# Substitutions in a minibinder against a Knr4/Smi1-like protein

The target was a Knr4/Smi1-like domain-containing protein from Actinomycetes.

Target sequence: MDVTAQDAIEALRELERRLPDLFTLEPGMTDAELTEAEPRLPDGIRTLLRAVSAVHMAGDDRLDLDPRVTKAGSRWMWGPGEESRVLLSLATGDHFFVDVHPGTGEWGAVFSQSADFFSTYAYCARSLPEFLVDYAREALAHADRVKADPEEYDWEDEEFDILFPCESVWGGRADVHGTPVAELRGTDDPDLAEVVAGLPDEAVLVDLRTLEPPLLMKLRPTNRKQEEFVRLGRQRQFAVAVPENTPLPAHDAH

Starting binder sequence: GLTKIQEKWLEILEGRFEALIDYLEENSGNYTKEEAKQIIRDELNKILDPQLKEIMEKKAAPELNS

A model of the two together, with the target as the first chain:
């Protein structure tokens, strides 16, 4: 069963109800605002945005859901590209984004990209509603653990981990290693073969179709150059790190 | 002072820069001094990017971003 917009709305409302000092839901968007924001919004995303436009956190971070303010792009020097919506930017420079299919306008998987020199990427969730449910559940579960064992936990020390839960924010409970494109050139999978034909040997690819998020993705094509994190394939089912300024086929989403 | 949330973010940033400094020391034969400086500058720019954009827009405001 896919996680619905209503599931996410209910999870976020419970989060605010139980932890009102840490989380505040901002009002949803009007029909006029939704039409102005993006003409191809999927029905589920439209339902979500009518209910909630952002989650405001203690410390003034915000999960922004309104596509008028979540437009993708770097804060000048790097970023996930125009085919995504940035949900959260952290003080570290890390950011979270939902992938948007350039051809259809469908909102897809949620990822994070760390600003760390050693660049790490997380596959956070299969969809924005799933991300929001997982985020809310993890925050509430941690708050419950803190309240149940006050001898082990100090609430003030734990607020950070409630606001930024390890699995939702820091890239999951397990790792997956990407595969260098050089090792994939003999594949008999036609979707994969089409994508790798346009990539350099040192690009590193993760096939999202076989994975259960959240997962930390090890995508390091080179230690000496910046990389770009792109999603490729007709259904954007391949997460790929390529060297900076790699030419990509025009028919792919980046 | 800093809030507790700001202190946690600072601790994370300090850890990341300590790891970068350790890496550059362990690999000092692989980088010139100017290359190492550029690596550090690039990492700082990732943190400061929104502030740098705002400063550059103010500096250029009559022509480009006003």
């Amino acid at each position: 069963m896919d996680v619905t917009a209503q599931d996410a709305i209910e999870a976020l409302r419970e989060l605010e109800r139980r932890l009102p000092d840490l989380f505040t839901l901002e009002p949803g968007m009007t029909d006029a605002e939704l039409t102005e924001a993006e003409p191809r919004l999927p029905d589920g995303i439209r339902t979500l945005l009518r209910a909630v436009s952002a989650v405001h956190m203690a410390g003034d971070d915000r999960l922004d859901l309104d596509p008028r303010v979540t437009k993708a792009g770097s804060r000048w020097m790097w970023g996930p590209g125009e085919e995504s919506r940035v949900l959260l930017s952290l003080a570290t420079g890390d950011h979270f984004f939902v992938d948007v299919h350039p051809g259809t306008g469908e909102w897809g998987a949620v990822f994070s990209q760390s600003a760390d020199f050693f660049s790490t990427y997380a596959y956070c969730a299969r969809s924005l509603p799933e991300f929001l449910v997982d985020y809310a559940r993890e925050a509430l579960a941690h708050a419950d653990r803190v309240k149940a064992d006050p001898e082990e936990y100090d609430w003030e020390d734990e607020e950070f981990d409630i606001l930024f839960p390890c699995e939702s924010v820091w890239g999951g409970r397990a790792d997956v290693h990407g595969t260098p494109v050089a090792e994939l050139r003999g594949t008999d999978d036609p979707d994969l073969a089409e994508v790798v034909a346009g990539l350099p040997d040192e690009a590193v690819l993760v096939d999202l179709r076989t994975l259960e998020p959240p997962l930390l993705m090890k995508l390091r094509p080179t230690n000496r150059k910046q990389e770009e994190f792109v999603r490729l394939g007709r259904q954007r089912q391949f997460a790929v790190a390529v060297p900076e300024n790699t030419p990509l086929p025009a028919h792919d989403a980046h | 002072g800093l809030t507790k949330i700001q202190e946690k973010w600072l601790e994370i940033l300090e850890g990341r820069f300590e790891a970068l400094i350790d890496y550059l020391e362990e690999n000092s034969g692989n980088y010139t001094k100017e290359e190492a400086k550029q690596i550090i500058r690039d990492e700082l720019n990732k943190i400061l990017d929104p502030q740098l954009k705002e400063i550059m827009e103010k500096k250029a405001a009559p022509e480009l971003n006003s």

All structures and outcomes here were computed, not measured in an experiment.

## I12R

I12, on the binder's first helix, lay against the target's F160 and W170. Replacing it with arginine was predicted to destabilize the complex severely, and the starting design was kept.

The variant could not be placed reliably on the target. A likely reason is that those aromatic rings suit a compact hydrocarbon neighbour and offer too little compensation for burying a charge.

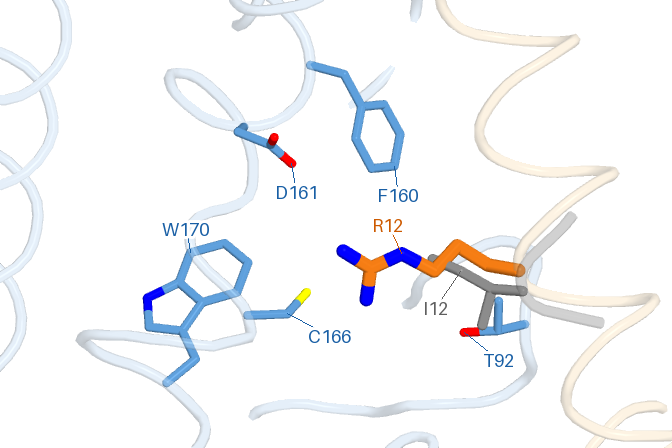
I12R near target residues T92, F160 and W170, with the old side chain in gray, the new one in orange and the target's residues in blue. The close-ups each come from a single predicted structure, whose polar contacts are dashed; the text goes by what most predictions agree on, which may be fewer bonds.

## W9H and K46E

This variant combined W9H on helix 1 with K46E on helix 2. W9 had nestled among the target's L90, A91, T92, F160, F164 and W170, while K46 rested on target W78 and A115. The predicted outcome for binding was a steep decline, so neither substitution was kept.

No dependable pose emerged. Histidine offers less nonpolar surface than tryptophan, and glutamate would bring a negative charge near the target's D116. Either or both could have been responsible.

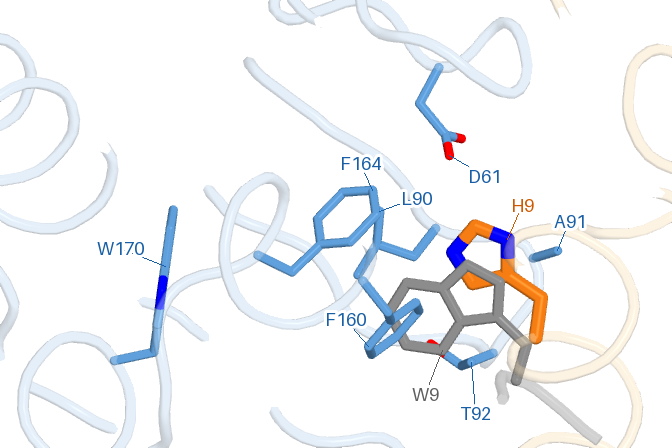
W9H among target residues L90, A91, T92, F160, F164 and W170.

## I5V

I5, early in helix 1, touched the target's A58 and L163. Shortening it to valine seemed binding-neutral in the prediction, and isoleucine stayed.

V5 leaned on target G59 and F160 instead. The smaller side chain found other neighbours, which suggests that this position did not need an exact fit.

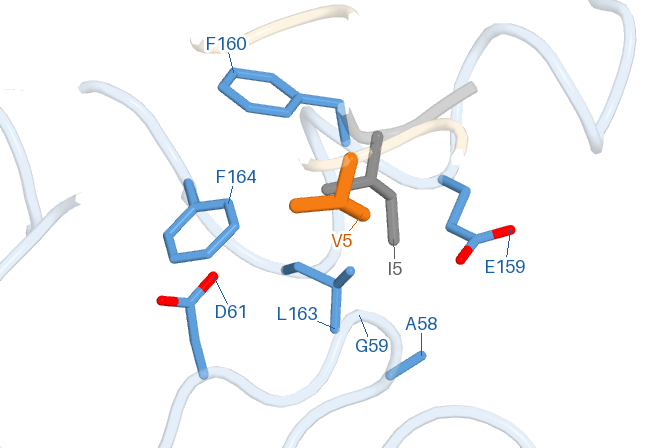
I5V beside target residues A58, G59, F160 and L163.

## Y23G and L52A

Y23G removed a helix 1 ring that sat against the target's F117 and F118, and L52A trimmed a helix 3 side chain that touched target W76. With both in place, the binder was predicted to fall far short of the best design so far, and the pair was dropped.

There was no trustworthy bound structure to inspect. Both substitutions gave up hydrophobic surface, and glycine also tends to destabilize helices, but their effects could not be separated.

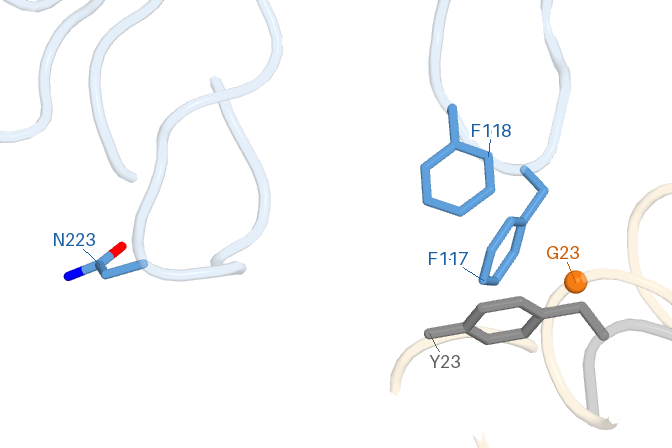
Y23G beside target residues F117, F118 and N223.

## E43Q and K46R

Both substitutions fell on helix 2. E43 lay against the target's F117 and hydrogen-bonded to its backbone, while K46 touched target W78 and A115. Together, E43Q and K46R were predicted to make a tighter binder, which became the best design so far.

Q43 kept the interactions with F117 and added both packing and a hydrogen bond with target D116. R46 gave up W78 but stayed on A115 and hydrogen-bonded to its backbone. Removing a negative charge beside an aspartate plausibly eased repulsion, and arginine is well equipped to donate hydrogen bonds to backbone carbonyls. Neither substitution was tested alone, so the credit belongs to the pair.

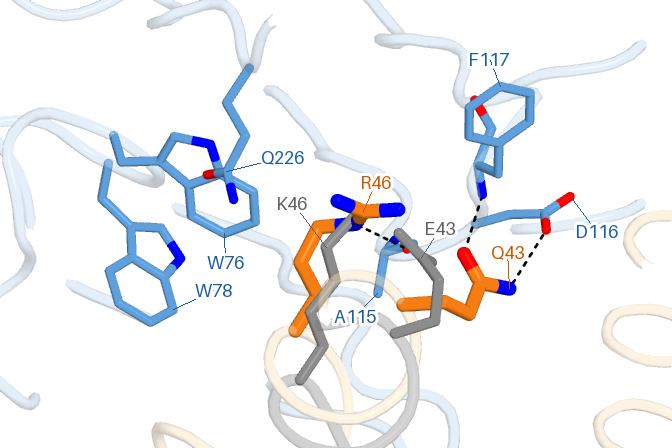
E43Q and K46R with target residues W78, A115, D116 and F117.

## R46K and K59M

R46K restored lysine where arginine had bonded to the backbone of target A115. K59M altered a helix 3 residue with no lasting target contact. The computed outcome was a less stable complex, so R46 and K59 stayed.

K46 still touched A115 and formed hydrogen bonds to the target's S119 and D116 backbone. Binder Q43 traded its bond to D116 for one to the A115 backbone. Elsewhere, binder R16 lost contact with target T92, and the backbone of binder N30 lost its bond to target R224. Position 46 was the likelier cause because it sat in the interface, although K59M could not be excluded.

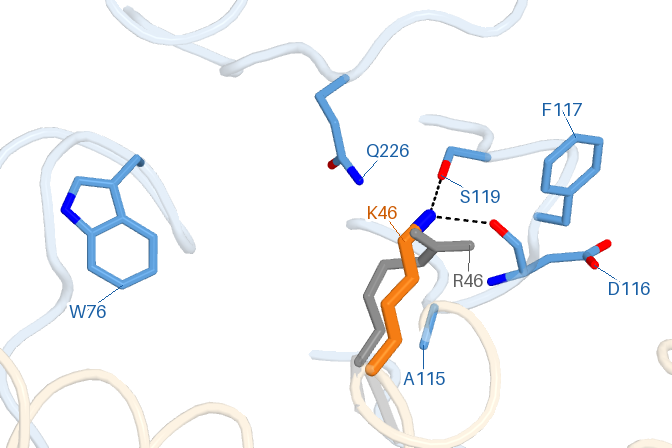
R46K near target residues A115, D116 and S119.

## K58E

K58, on helix 3, had no persistent contact with the target, and K58E reversed its charge. Predicted binding showed essentially no change, and the substitution was not adopted.

E58 did not engage the target either, which probably explains the tolerance. The bond between binder N30 and target R224 disappeared again, this time without evident cost.

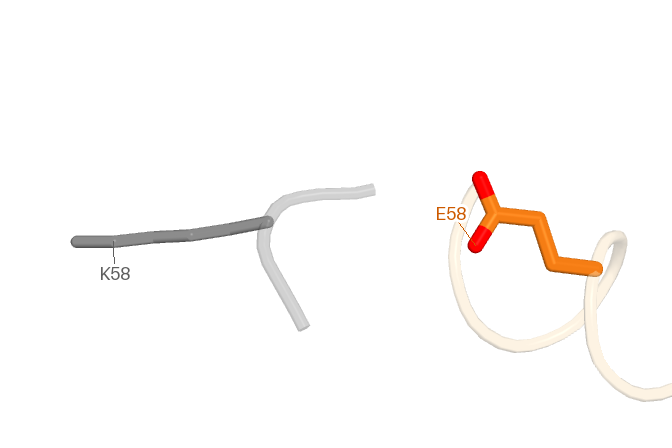
K58E, with the old binder laid onto the new pose and no target residue close enough to draw.

## K8F and R46L

K8F placed a ring on helix 1 where lysine had lain along the target's F160, and R46L replaced the arginine bonded to target A115. The pair seemed to hurt predicted binding badly and was discarded.

The variant had no convincing pose. A leucine side chain cannot donate the hydrogen bonds that arginine can, and a rigid phenylalanine might have crowded F160. Both explanations remained untested.

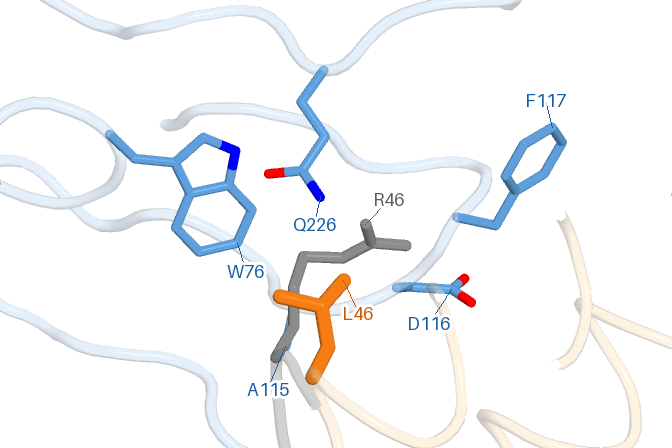
R46L, with the variant laid onto the earlier design's pose, near target residues A115, D116 and F117.

## R16E and D49E

R16, on helix 1, formed a salt bridge with the target's D94 and touched its T92 and D116. The binder's loop residue D49 had no consistent partner at this stage. With R16E and D49E in place, the binder was predicted to greatly underperform the best design so far, and both were rejected.

No bound arrangement could be assigned with confidence. The charge reversal was the stronger suspect, since it would replace a salt bridge with repulsion from nearby aspartates. The milder D49E could still have disturbed the loop.

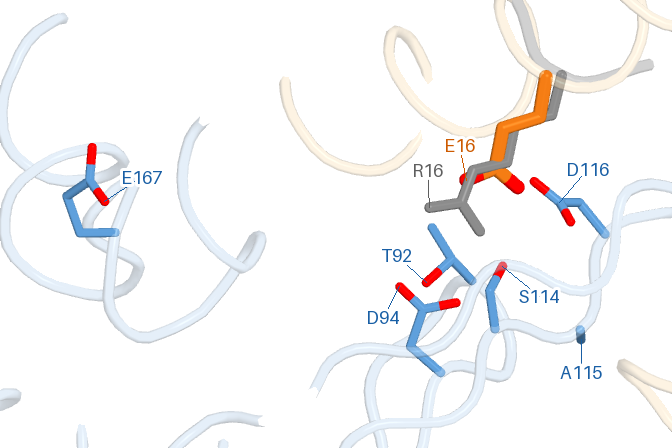
R16E near target residues T92, D94 and D116.

## W9H and R46K

Here W9H was paired with R46K. W9 had been sitting among the target's L90, A91, T92, F160 and F164, and R46 against target A115. The result was predicted to be a looser binder and was not carried forward.

H9 kept the same neighbours, and K46 touched A115 and bonded to the backbone of target D116. However, binder Q43 lost its bond to D116 and its packing on target F117, while binder R16 left target T92. Histidine may have filled the site less well, but R46K had already appeared in a variant that fared worse, so the share due to W9H was unclear. The decline was milder than with W9H and K46E, consistent with position 46 preferring a positive charge, though the variants also differed at position 43.

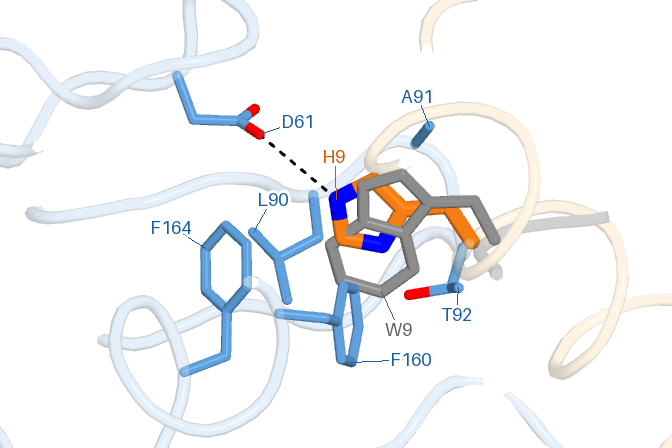
W9H among target residues L90, A91, T92, F160 and F164.

## E54D

E54D shortened an acidic side chain on helix 3 that had no regular contact with the target. It left the computed stability of the complex about unchanged, and E54 stayed.

D54 found no partner either. Keeping the same charge outside the interface presumably altered little that the target could sense.

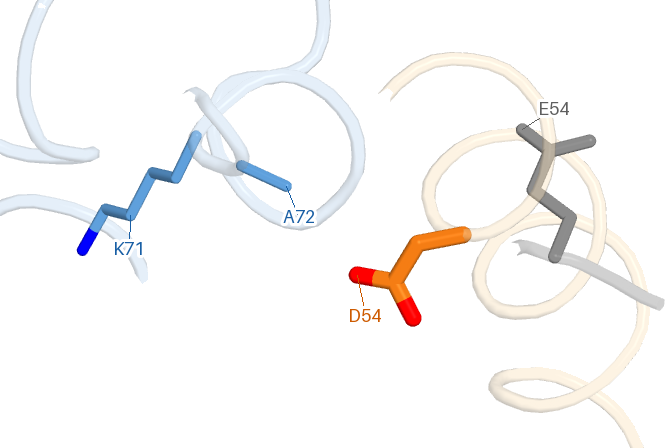
E54D with target residues K71 and A72.

## I5N

I5N put a polar amide where isoleucine had touched the target's A58 and L163. Predicted binding came out about level, so I5 was retained.

N5 hydrogen-bonded to target D61 and the A58 backbone, and the binder shifted. Its L20 reached target F118, its Q43 reached A115, and its D42 formed a salt bridge with R220. Meanwhile, binder K4, W9 and R16 lost contacts with target D157, A91 and T92, respectively. These gains and losses may have cancelled, and as with valine, position 5 looked adaptable.

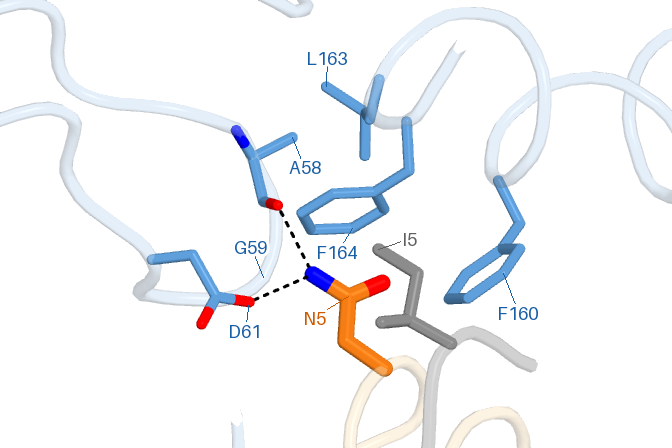
I5N near target residues A58, D61 and L163.

## F17H

F17, on helix 1 next to R16, made no sustained contact with the target. Changing it to histidine seemed to help predicted binding greatly, and this variant became the best design so far.

H17 did not settle against the target either. Instead, binder L48 gained a backbone-to-backbone hydrogen bond with target A91 and contact with G93, while binder R46 bonded to the backbone of target D116. Binder I5 lost target A58, R16 lost T92, and Q43 lost its hydrogen bond to D116, so that bond was apparently dispensable. Histidine may have altered how the helices packed and let the loop sit closer, but the contacts did not establish a mechanism.

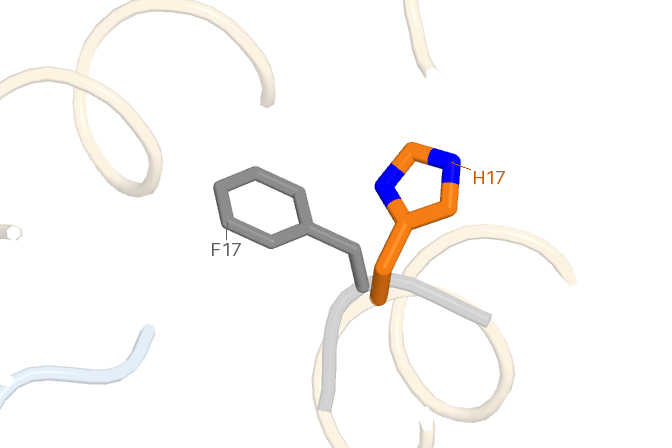
F17H, with no target residue near enough to be shown.

## I47V and D49L

These substitutions lay in the loop after helix 2. I47 only grazed the target's A91 and T92, whereas D49 now rested on A91 and shared a backbone hydrogen bond with it. With I47V and D49L, modelled binding fell far below that of the best design so far, and neither was kept.

The pose moved, V47 came against target A115 and D116, and L49 had no stable contact. Binder R16 gained a salt bridge to D116 and binder Q51 engaged target T92. However, Q43 lost its packing on D116, and R46 lost both A115 and its bond to the D116 backbone. Side chains influence loop shape, so the pair probably disturbed the geometry needed for backbone pairing with A91.

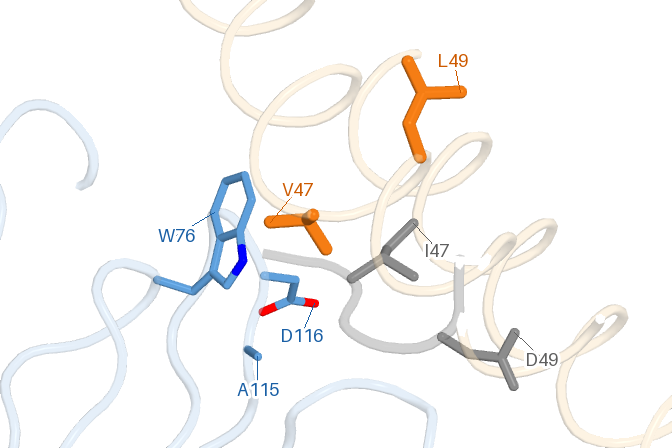
I47V and D49L, with the old binder laid onto the new pose, near target residues W76, A115 and D116.

## N45E

N45E added a negative charge at a helix 2 position with no steady partner on the target. The binder was predicted to be neither tighter nor looser, and N45 stayed.

E45 also remained out of contact, which probably explains why an acid was tolerated right beside R46.

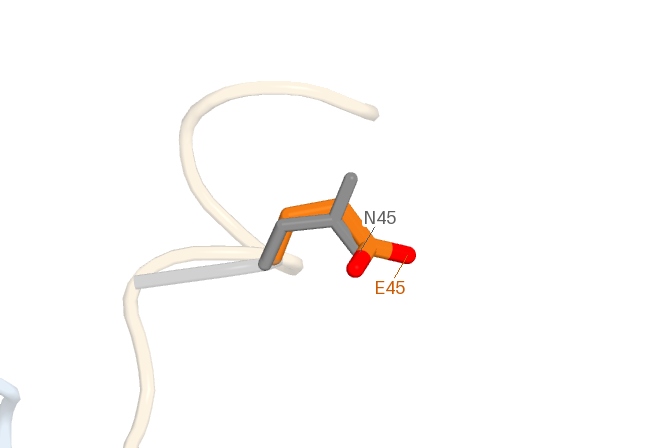
N45E, with no target residue within drawing distance.

## The resulting design

The overall best design carried F17H, E43Q and K46R. It had a confidently modelled interface and was predicted to bind far better than the starting design.

Final binder sequence: GLTKIQEKWLEILEGRHEALIDYLEENSGNYTKEEAKQIIRDQLNRILDPQLKEIMEKKAAPELNS

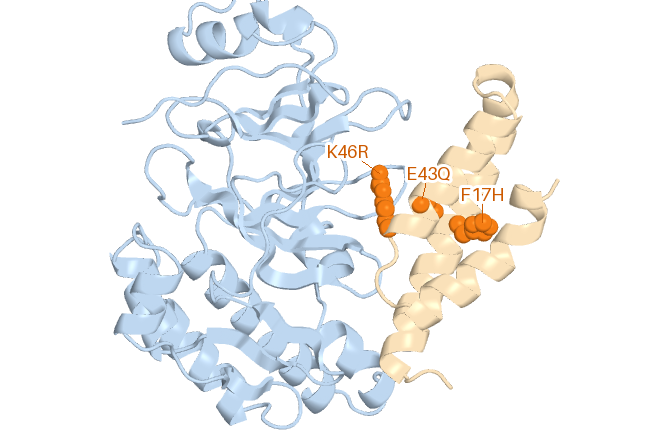
The whole final complex, with the target in pale blue, the binder in pale orange and the side chains that differ from the start as orange spheres.

## What this target wants from a binder

The predictions favored nonpolar cover for the target's aromatic patches. Binder W9 and I12, flanked by I5 and K8, covered the area around target F160, while binder L20, Y23 and I39 gathered around target F117. That argues for large aromatics at positions 9 and 23 and an aliphatic residue at 12, although of these three only position 12 was tested alone.

Near the target's D94 and D116, the predictions favored positive or neutral hydrogen-bond donors: arginine at binder positions 16 and 46, and glutamine at 43. They also favored histidine over phenylalanine at 17, despite its lack of direct contact, and a loop that let the backbones of binder L48 and D49 pair with target A91.

The changes to avoid, on the same computed evidence, were arginine at 12 and, judging from paired substitutions, acids at 16 or 46, smaller residues at 9 or 23, and the combinations K8F with R46L and I47V with D49L. Binder positions 5, 45, 54 and 58 tolerated the substitutions tried but gave no predicted gain.